Designing a nanobody against a bacterial methyltransferase

The target is a bacterial class I SAM-dependent methyltransferase, possibly a single domain of a larger protein. The binder is a nanobody of 122 residues.

Target sequence: MEAGIPSAWVTRWAHLVTPGAPVLDVAAGGGRHARWFAARGHAVLAVDRDADALESMSACEGIETLAADIEGAPWPVSADRRFAAVVVTHYLHRPLFAHLIDSVAPGGILIYETFAVGNGTIGKPSNPAFLLEPGELLEAVRGRLRVIAYEDGFVQTPRAAYVQRICAVHEVEAAMDRLTIGNTPPGPPRYDLAG

Starting nanobody: QVQLQESGGGLVQAGGSLRLSCAKSGRDSIILASGWFRQAPGKEREFVAAILSNGSSTNYADSVKGRFTILRDKGMNTAYLQMNSLEPEDTAVYYCAADALVPGSREPTIFWGQGTQVTVSS

The predicted pose of the binder on its target:
Amino acid sequence: MEAGIPSAWVTRWAHLVTPGAPVLDVAAGGGRHARWFAARGHAVLAVDRDADALESMSACEGIETLAADIEGAPWPVSADRRFAAVVVTHYLHRPLFAHLIDSVAPGGILIYETFAVGNGTIGKPSNPAFLLEPGELLEAVRGRLRVIAYEDGFVQTPRAAYVQRICAVHEVEAAMDRLTIGNTPPGPPRYDLAG
Amino acid sequence: QVQLQESGGGLVQAGGSLRLSCAKSGRDSIILASGWFRQAPGKEREFVAAILSNGSSTNYADSVKGRFTILRDKGMNTAYLQMNSLEPEDTAVYYCAADALVPGSREPTIFWGQGTQVTVSS
């Protein structure tokens, strides 16, 4: 499934990512998202505990790999590094939510998609620890990121699954203010939903 | 470190059009917003247009609304200023500006280009 085809959720929201800006791919595996973003000119940091999976990307231009146990060791990415997109698919470790959100630069987005409650009735993962509760991604970003899109339900393709997924932005009003000297305030932001 | 280089200036007749480009370097830097300013001889530099790098907002000076459009370049991390219905009063040096967060900094900084001359003859 994950053998190089990016998630449709990720590609749907990629137009909201600043061109050429850095991307963080968390639990990157073989790099289906890292490769997709790098091919489009982004600098990507791909993080996974599986060093063999990361090695498959070692020759890819634009991809930096970081082998790390992000569950059993301290968060390995420097607090100074911010990303225009933080991408997480098929991965859930709740203690990381704050780190993931903190990594989203002003104007950047979080794209998160993983399995939800109900999935144990049709396959794996079935362990409740790996299944999002109803509304969980909404609560995780509350007060920190503005939700652009959120879905929690059942999908038939590419495989039948219960999933929850979100696209949320770190709004950046101050940047416009710094460039706009004594001028009329801009209208409200337009986050294009059609892609 | 962010470097900005304008291009596309020149001489044009009143009523004509020009497109200014701004090339940015600094692949690891995050550009938060891009803008254009202009300065005519004997006058202060004035705001022309700005766009957030994620494309969600634009702003224009009243004097150029409806005639100028700021656009982001999807592939080259640049911003264009499309100038239509040019008037002699638009004659100025046009400067590209970017508000950017460079690696290792906690705060963004505004970077400026060198400027490109636009001259509109009647």
């Amino acid at each position: 499934m994950e053998a190089g085809i990016p998630s449709a959720w990720v590609t749907r929201w990629a137009h909201l990512v600043t061109p050429g800006a850095p991307v963080l791919d968390v639990a990157a595996g073989g790099g289906r998202h890292a490769r997709w973003f790098a091919a489009r000119g982004h600098a990507v940091l791909a993080v996974d505990r599986d060093a063999d999976a990361l090695e498959s990307m070692s020759a890819c231009e634009g991809i930096e790999t970081l082998a790390a146990d992000i569950e059993g060791a301290p968060w390995p990415v420097s607090a100074d590094r911010r990303f225009a997109a933080v991408v997480v698919t098929h991965y859930l470790h709740r203690p990381l939510f704050a780190h993931l959100i903190d990594s989203v630069a002003p104007g950047g987005i979080l794209i998160y998609e993983t399995f939800a409650v109900g999935n144990g009735t049709i396959g794996k993962p079935s362990n409740p620890a790996f299944l999002l509760e109803p509304g969980e991604l909404l609560e995780a970003v509350r007060g920190r990121l503005r939700v652009i899109a959120y879905e929690d339900g059942f999908v038939q393709t590419p495989r039948a699954a219960y999933v929850q997924r979100i696209c949320a932005v770190h709004e950046v009003e101050a940047a416009m203010d710094r460039l706009t000297i004594g001028n009329t305030p801009p209208g409200p932001p337009r986050y294009d939903l059609a892609g | 470190q962010v470097q900005l280089q304008e291009s596309g200036g020149g001489l044009v007749q009143a009523g004509g059009s020009l497109r200014l480009s701004c090339a940015k370097s600094g692949r690891d830097s995050i550009i938060l917003a891009s803008g254009w300013f202009r300065q005519a001889p004997g006058k202060e530099r004035e705001f022309v247009a700005a766009i957030l790098s994620n494309g969600s907002s634009t702003n224009y000076a009243d004097s150029v609304k409806g005639r100028f459009t700021i656009l982001r370049d999807k592939g080259m991390n640049t911003a264009y200023l499309q100038m239509n219905s040019l008037e002699p009063e638009d004659t100025a040096v046009y400067y590209c500006a970017a508000d950017a967060l460079v690696p290792g900094s906690r705060e963004p900084t505004i970077f400026w280009g060198q400027g490109t001359q636009v001259t509109v003859s009647s």

The site centers on a helical stretch of the target that includes A175, M176, L179 and T180, and on the loop that follows it through Y191. Nearby lie further patches of the target, at H15 to P22, D80 to A84 and A105 to G107. Residues are numbered sequentially along each chain, with no antibody numbering scheme.

Every structure and outcome here is a computed prediction, and none has been tested in the laboratory. Each candidate adds one mutation to the running best, which at first is the starting nanobody, and is compared with it.

1. What does S57->R do in CDR2, where the binder's serine only grazes the target's M176, P186 and G187? Predicted binding is weaker, so the starting design remains the running best. The arginine forms a salt bridge with the target's E173, lies against P186 and P189, and hydrogen bonds to the backbone of G187. These contacts look attractive and do not explain the loss. Perhaps immobilizing a long side chain and stripping water from its charge costs more than they return.

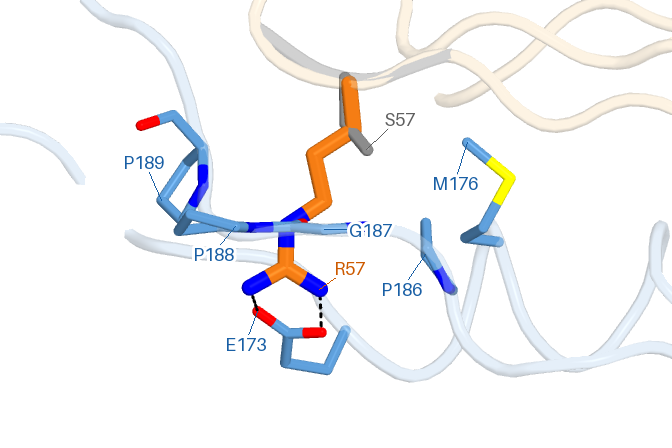
S57->R beside the target's E173, M176 and P186 to P189, with the old side chain in gray, the new one in orange and target residues in blue. In every panel, a dashed line is a polar contact in that particular model; the description keeps to bonds found in a majority of the models.

2. The binder's L32, in CDR1, rests against the target's P106 and A175, so what follows from L32->N? The candidate is predicted to bind worse and is set aside. The asparagine touches the target's V172 instead, while the binder's R27, I30 and I31 pick up contacts with the target's A43, A84 and T18, respectively. Asparagine is close to leucine in size but polar, and a patch of proline, alanine and valine probably offers its amide little to replace the water it gives up.

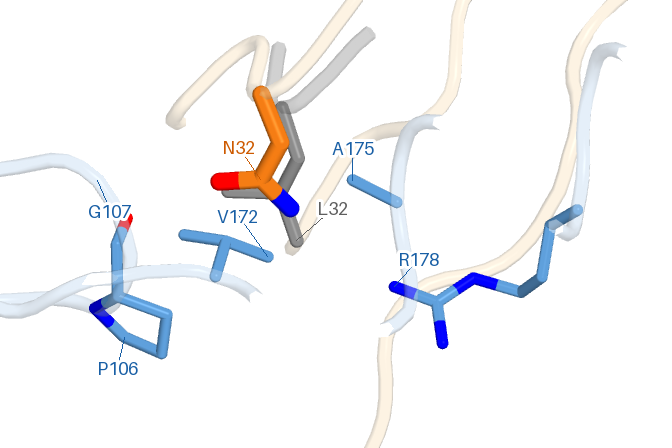
L32->N with the target's P106, G107, V172, A175 and R178.

3. How does the design respond to D28->T, at a CDR1 aspartate that just brushes the target's P22? Predicted affinity is about the same, and the mutation is not kept. Threonine makes the same glancing contact. The position seems too peripheral for the loss of a negative charge to matter.

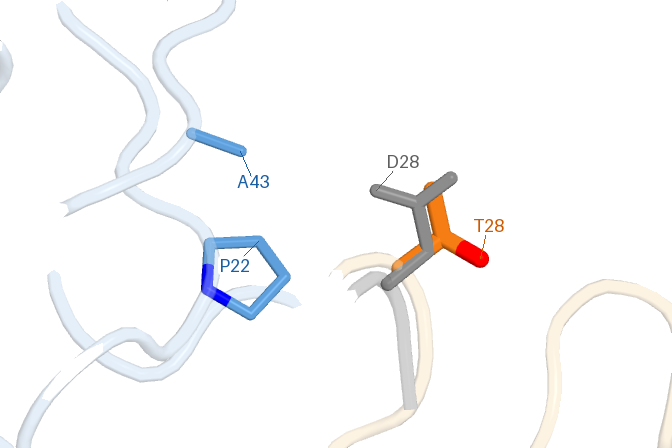
D28->T near the target's P22 and A43.

4. In CDR3, the binder's G104 is only faintly in touch with the target's D80, so what comes of G104->S? The candidate performs much like the running best in silico, and glycine stays. Serine remains at the fringe of D80, and the binder's D99 gains a contact with the target's L179. The loop apparently has room for a small side chain here but gets little from it.

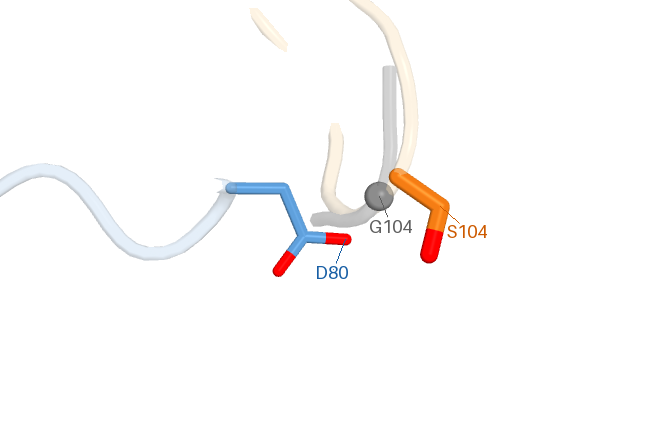
G104->S near the target's D80.

5. What is the effect of R27->Q, given that this CDR1 arginine hydrogen bonds to the backbone of the target's H42? Predicted binding is essentially unchanged, and the running best stands. Glutamine finds no lasting partner on the target, and the binder's L32 loses touch with the target's A175. The arginine's bond was probably worth little, as is common at the edge of an interface, where water can substitute for either partner.

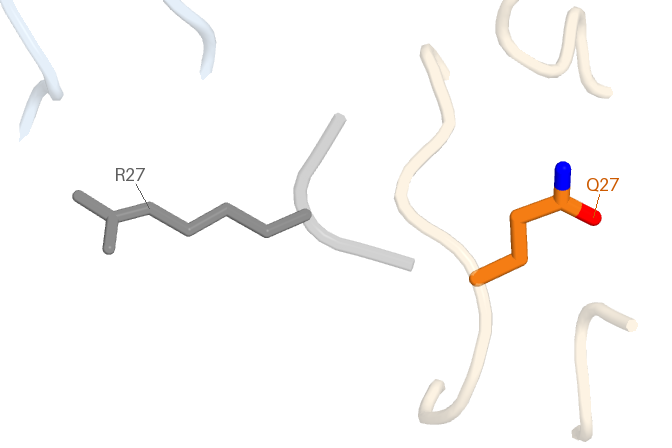
R27->Q, with the old binder laid onto the new pose and no target residue near enough to draw.

6. The binder's P108, in CDR3, leans on the target's R178, so how does P108->E fare? Predicted affinity holds about level, and the mutation is not carried forward. Glutamate keeps the contact with R178 and adds a salt bridge to it. An exposed ion pair often yields little net gain, and any benefit here may be offset by giving up proline's rigidity.

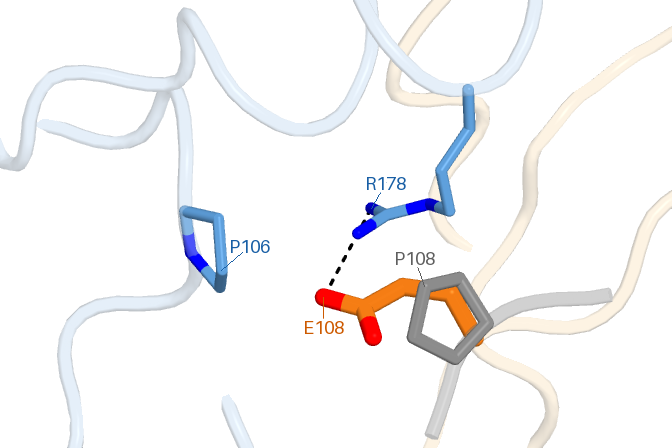
P108->E with the target's P106 and R178.

7. What happens with P103->V, at a CDR3 proline that makes no consistent contact with the target? This candidate outperforms the starting design in silico and becomes the running best. Valine makes no consistent contact either, so the interface does not explain the gain. One possibility is that valine, whose branched side chain still restrains the backbone, permits a loop shape that the proline ring excludes.

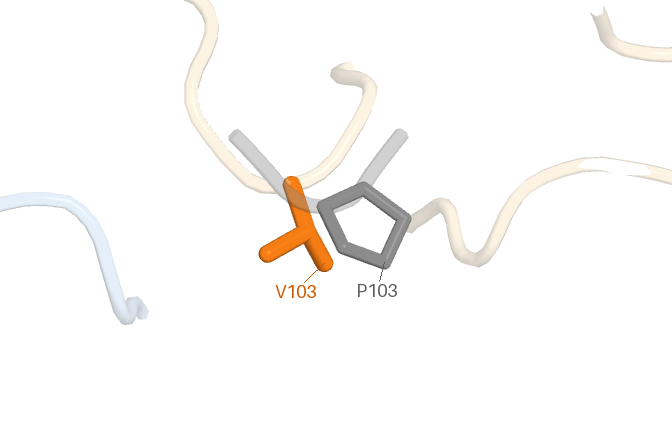
P103->V, with no target residue near enough to draw.

8. And what of V103->G, which removes that same side chain, still out of contact with the target? Predicted binding is much weaker, so valine is retained. Glycine also stays clear of the target, although the binder's P108 gains a contact with the target's R178. The order of valine, then proline, then glycine suggests that this position shapes CDR3: proline may hold the loop in a less suitable form, while glycine may leave it too loose.

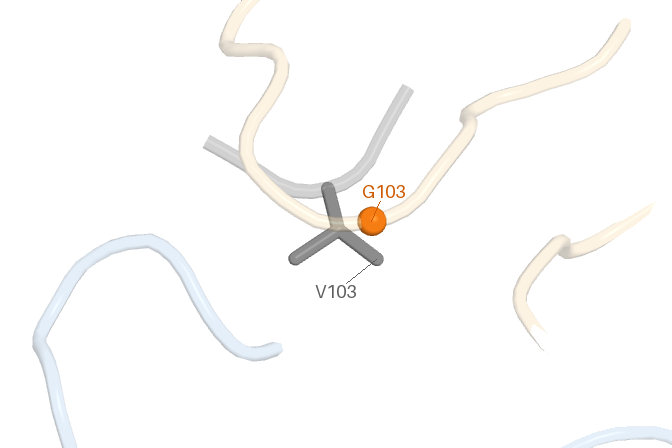
V103->G, with no target residue close enough to be shown.

9. In CDR2, the binder's S53 sits against the target's T18, so what does S53->M bring? Predicted affinity is higher, and methionine joins V103 in the running best. It keeps the same partner, T18. Elsewhere, the binder's I30 exchanges the target's R82 for F83, and the backbone of the binder's S105 hydrogen bonds to R82. A longer, nonpolar side chain may cover the threonine more fully, though the adjustments in the other loops could also contribute.

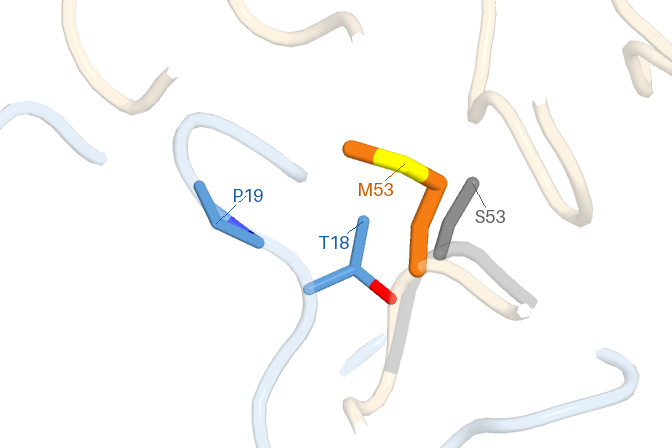
S53->M beside the target's T18 and P19.

10. With V103 and M53 in place, how does S57->R play out, where the binder's serine still skims the target's M176, P186 and G187? The candidate underperforms the running best in silico and is dropped. Arginine again bonds to the backbone of G187 and touches P189, this time without the salt bridge to E173. A loss in both settings suggests that this spot beside the target's proline-rich loop suits a small serine better than a large, charged residue.

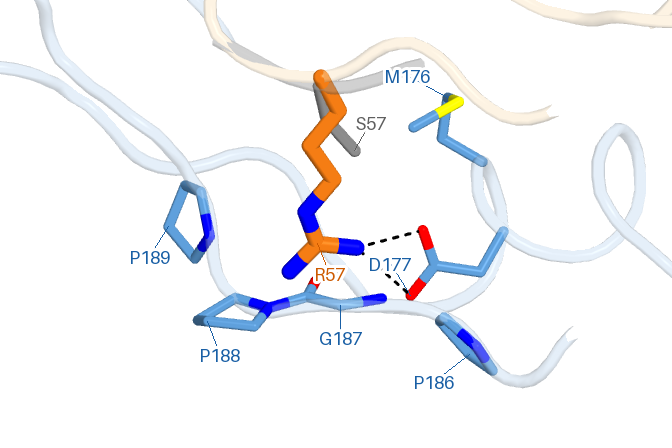
S57->R with the target's M176, D177 and P186 to P189.

11. The binder's A50, in CDR2, touches the target's M176 and L179, so where does A50->L lead? The candidate is predicted to bind better and becomes the running best, now carrying L50, M53 and V103. Leucine rests on M176 without the contact to L179, and the surrounding interface shifts. The binder's L32 reaches the target's A174, and its framework D62 hydrogen bonds to the target's N183 and T184. Meanwhile, the binder's A33, F47 and L52 lose the target's A175, N183 and V172, respectively. The larger hydrophobic side chain probably fits the methionine better, and the new seating may account for part of the gain.

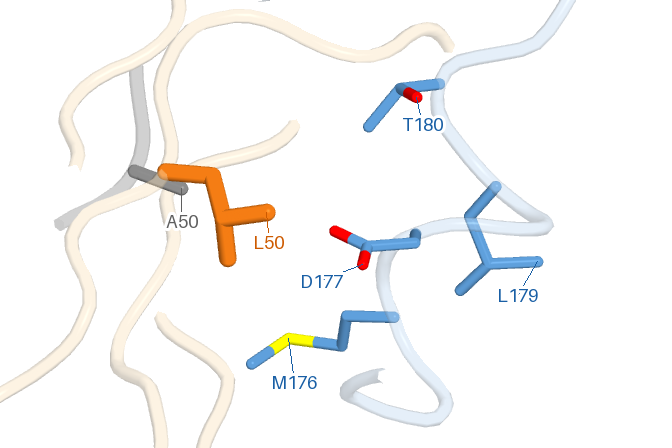
A50->L against the target's M176, D177, L179 and T180.

12. In the running best, the CDR3 residue D99 hydrogen bonds to the backbone of the target's A175, so what results from D99->L? Predicted affinity is far lower, and aspartate stays. Leucine touches A175 but cannot form that bond. The binder's L32 loses the target's V172 and A174, and its F47 moves from the target's T180 to N183, while L50 and L52 gain contacts along the target helix. The aspartate probably helps fix the binder's position on that helix, a job that nonpolar contact does not replace.

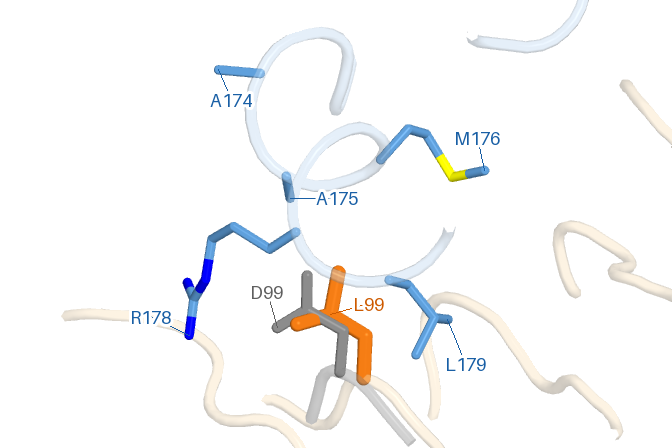
D99->L with the target's A174, A175, M176, R178 and L179.

13. What does S34->T change, at a CDR1 serine that only just reaches the target's M176? The candidate is predicted to bind about as well as the running best and is not adopted. Threonine's contact with M176 is equally marginal. The added methyl group seems to be accommodated without filling any useful space.

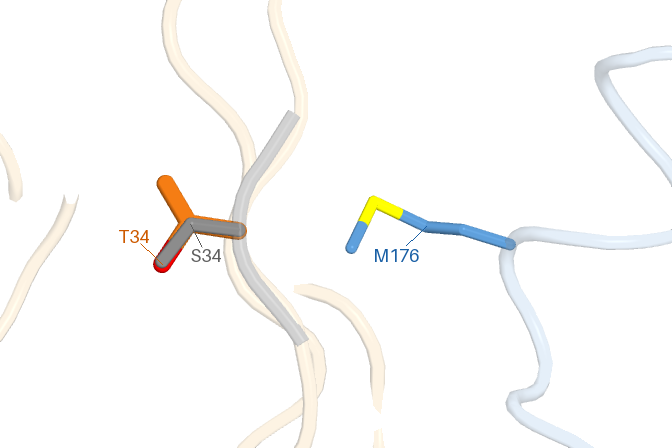
S34->T near the target's M176.

14. In CDR2, the binder's S56 makes a backbone-to-backbone hydrogen bond with the target's R190 and lies against Y191, so how does S56->D turn out? The candidate is predicted to bind much worse and is discarded. Aspartate has no stable contact with the target. The binder's S57 and N59 find backbone bonds to the target's P188 and T184, but its M53 leaves the target's T18, and its L32 and D62 lose contacts too. Backbone pairing needs a close approach, which a larger, charged side chain probably prevents, even with an arginine nearby on the target.

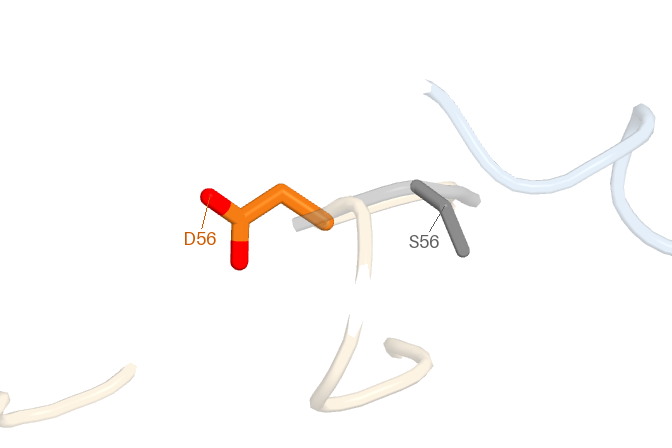
S56->D, with the old binder laid onto the new pose and no target residue near enough to draw.

15. What follows from N54->T, where the CDR2 asparagine hydrogen bonds to the backbone of the target's G107? In silico, this candidate underperforms by a wide margin, so the running best is unchanged. Threonine only brushes the target's L16, T18, G107 and Y191, and the bond is gone. Despite some new contacts elsewhere, the binder's L32 loses the target's V172 and A174, and its S56 loses Y191. Threonine is polar too, but it is shorter and branched, so it likely cannot place its hydroxyl where the amide reached.

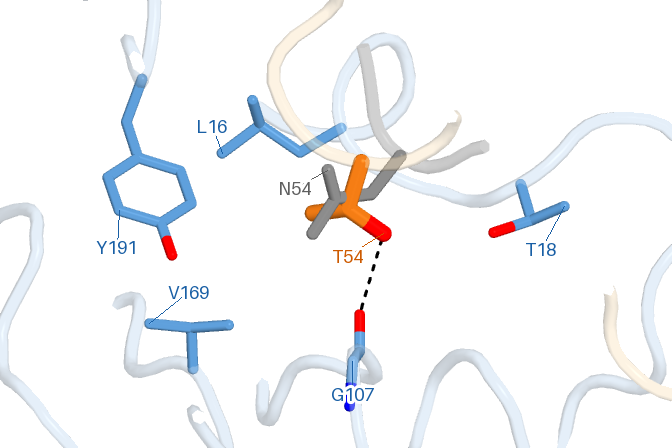
N54->T among the target's L16, T18, G107, V169 and Y191.

16. The binder's N59, in CDR2, lies against the target's P186, so what does N59->L do? Predicted binding is far weaker, and asparagine is kept. Leucine spreads over the target's T184, P185 and P186, and the binder's S57 and I110 gain contacts. However, the binder's S56 loses its backbone bond to the target's R190, M53 loses the target's T18, and L32 loses the target's A174. The broader local contact seems to come at the price of pulling CDR2 away from its other footholds.

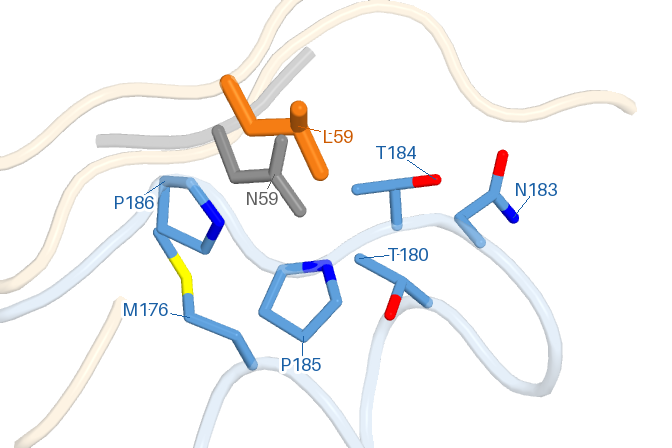
N59->L with the target's M176, T180 and N183 to P186.

The best design overall is candidate 11, which combines A50->L, S53->M and P103->V. It is predicted to bind far better than the starting nanobody, and its interface is modelled with confidence.

Final nanobody: QVQLQESGGGLVQAGGSLRLSCAKSGRDSIILASGWFRQAPGKEREFVALILMNGSSTNYADSVKGRFTILRDKGMNTAYLQMNSLEPEDTAVYYCAADALVVGSREPTIFWGQGTQVTVSS

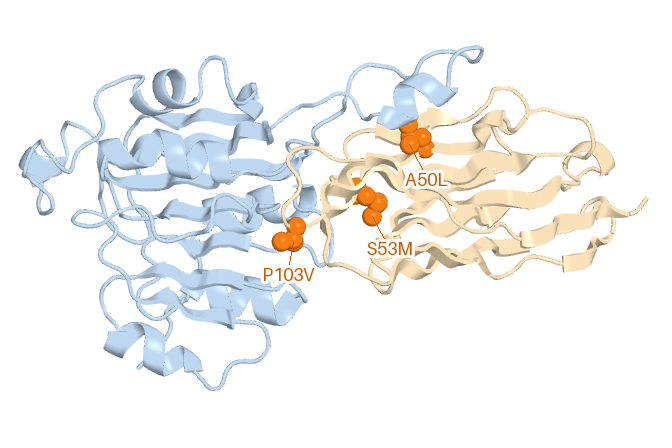
The whole final complex, with the target in pale blue, the binder in pale orange and the side chains changed by A50->L, S53->M and P103->V as orange spheres.

For this target, the predictions favor nonpolar side chains against the helix and its neighboring patches. The binder's L50 meets the target's M176, its L32 covers the target's P106, V172 and A174, and its M53 lies on the target's T18. The framework residues F37, F47 and W112 add contact with the target's L179 and T180, though they were never varied.

Around these, the predictions favor keeping the binder's small polar residues: N54 bonded to the target's G107, S56 paired with the target's R190, D99 bonded to the target's A175, and N59 beside the target's P186. Valine is the preferred residue of those tried at binder position 103, probably because of how it shapes CDR3. The mutations tried at binder positions 27, 28, 34, 104 and 108 make little predicted difference.

The changes to avoid, by these predictions, are asparagine at binder position 32, threonine at 54, aspartate at 56, arginine at 57, leucine at 59 or 99, and glycine at 103. A new salt bridge or a broader local contact is not enough to raise predicted affinity here, and the designs that fare best keep CDR2 seated while placing nonpolar bulk against the target's M176 and T18.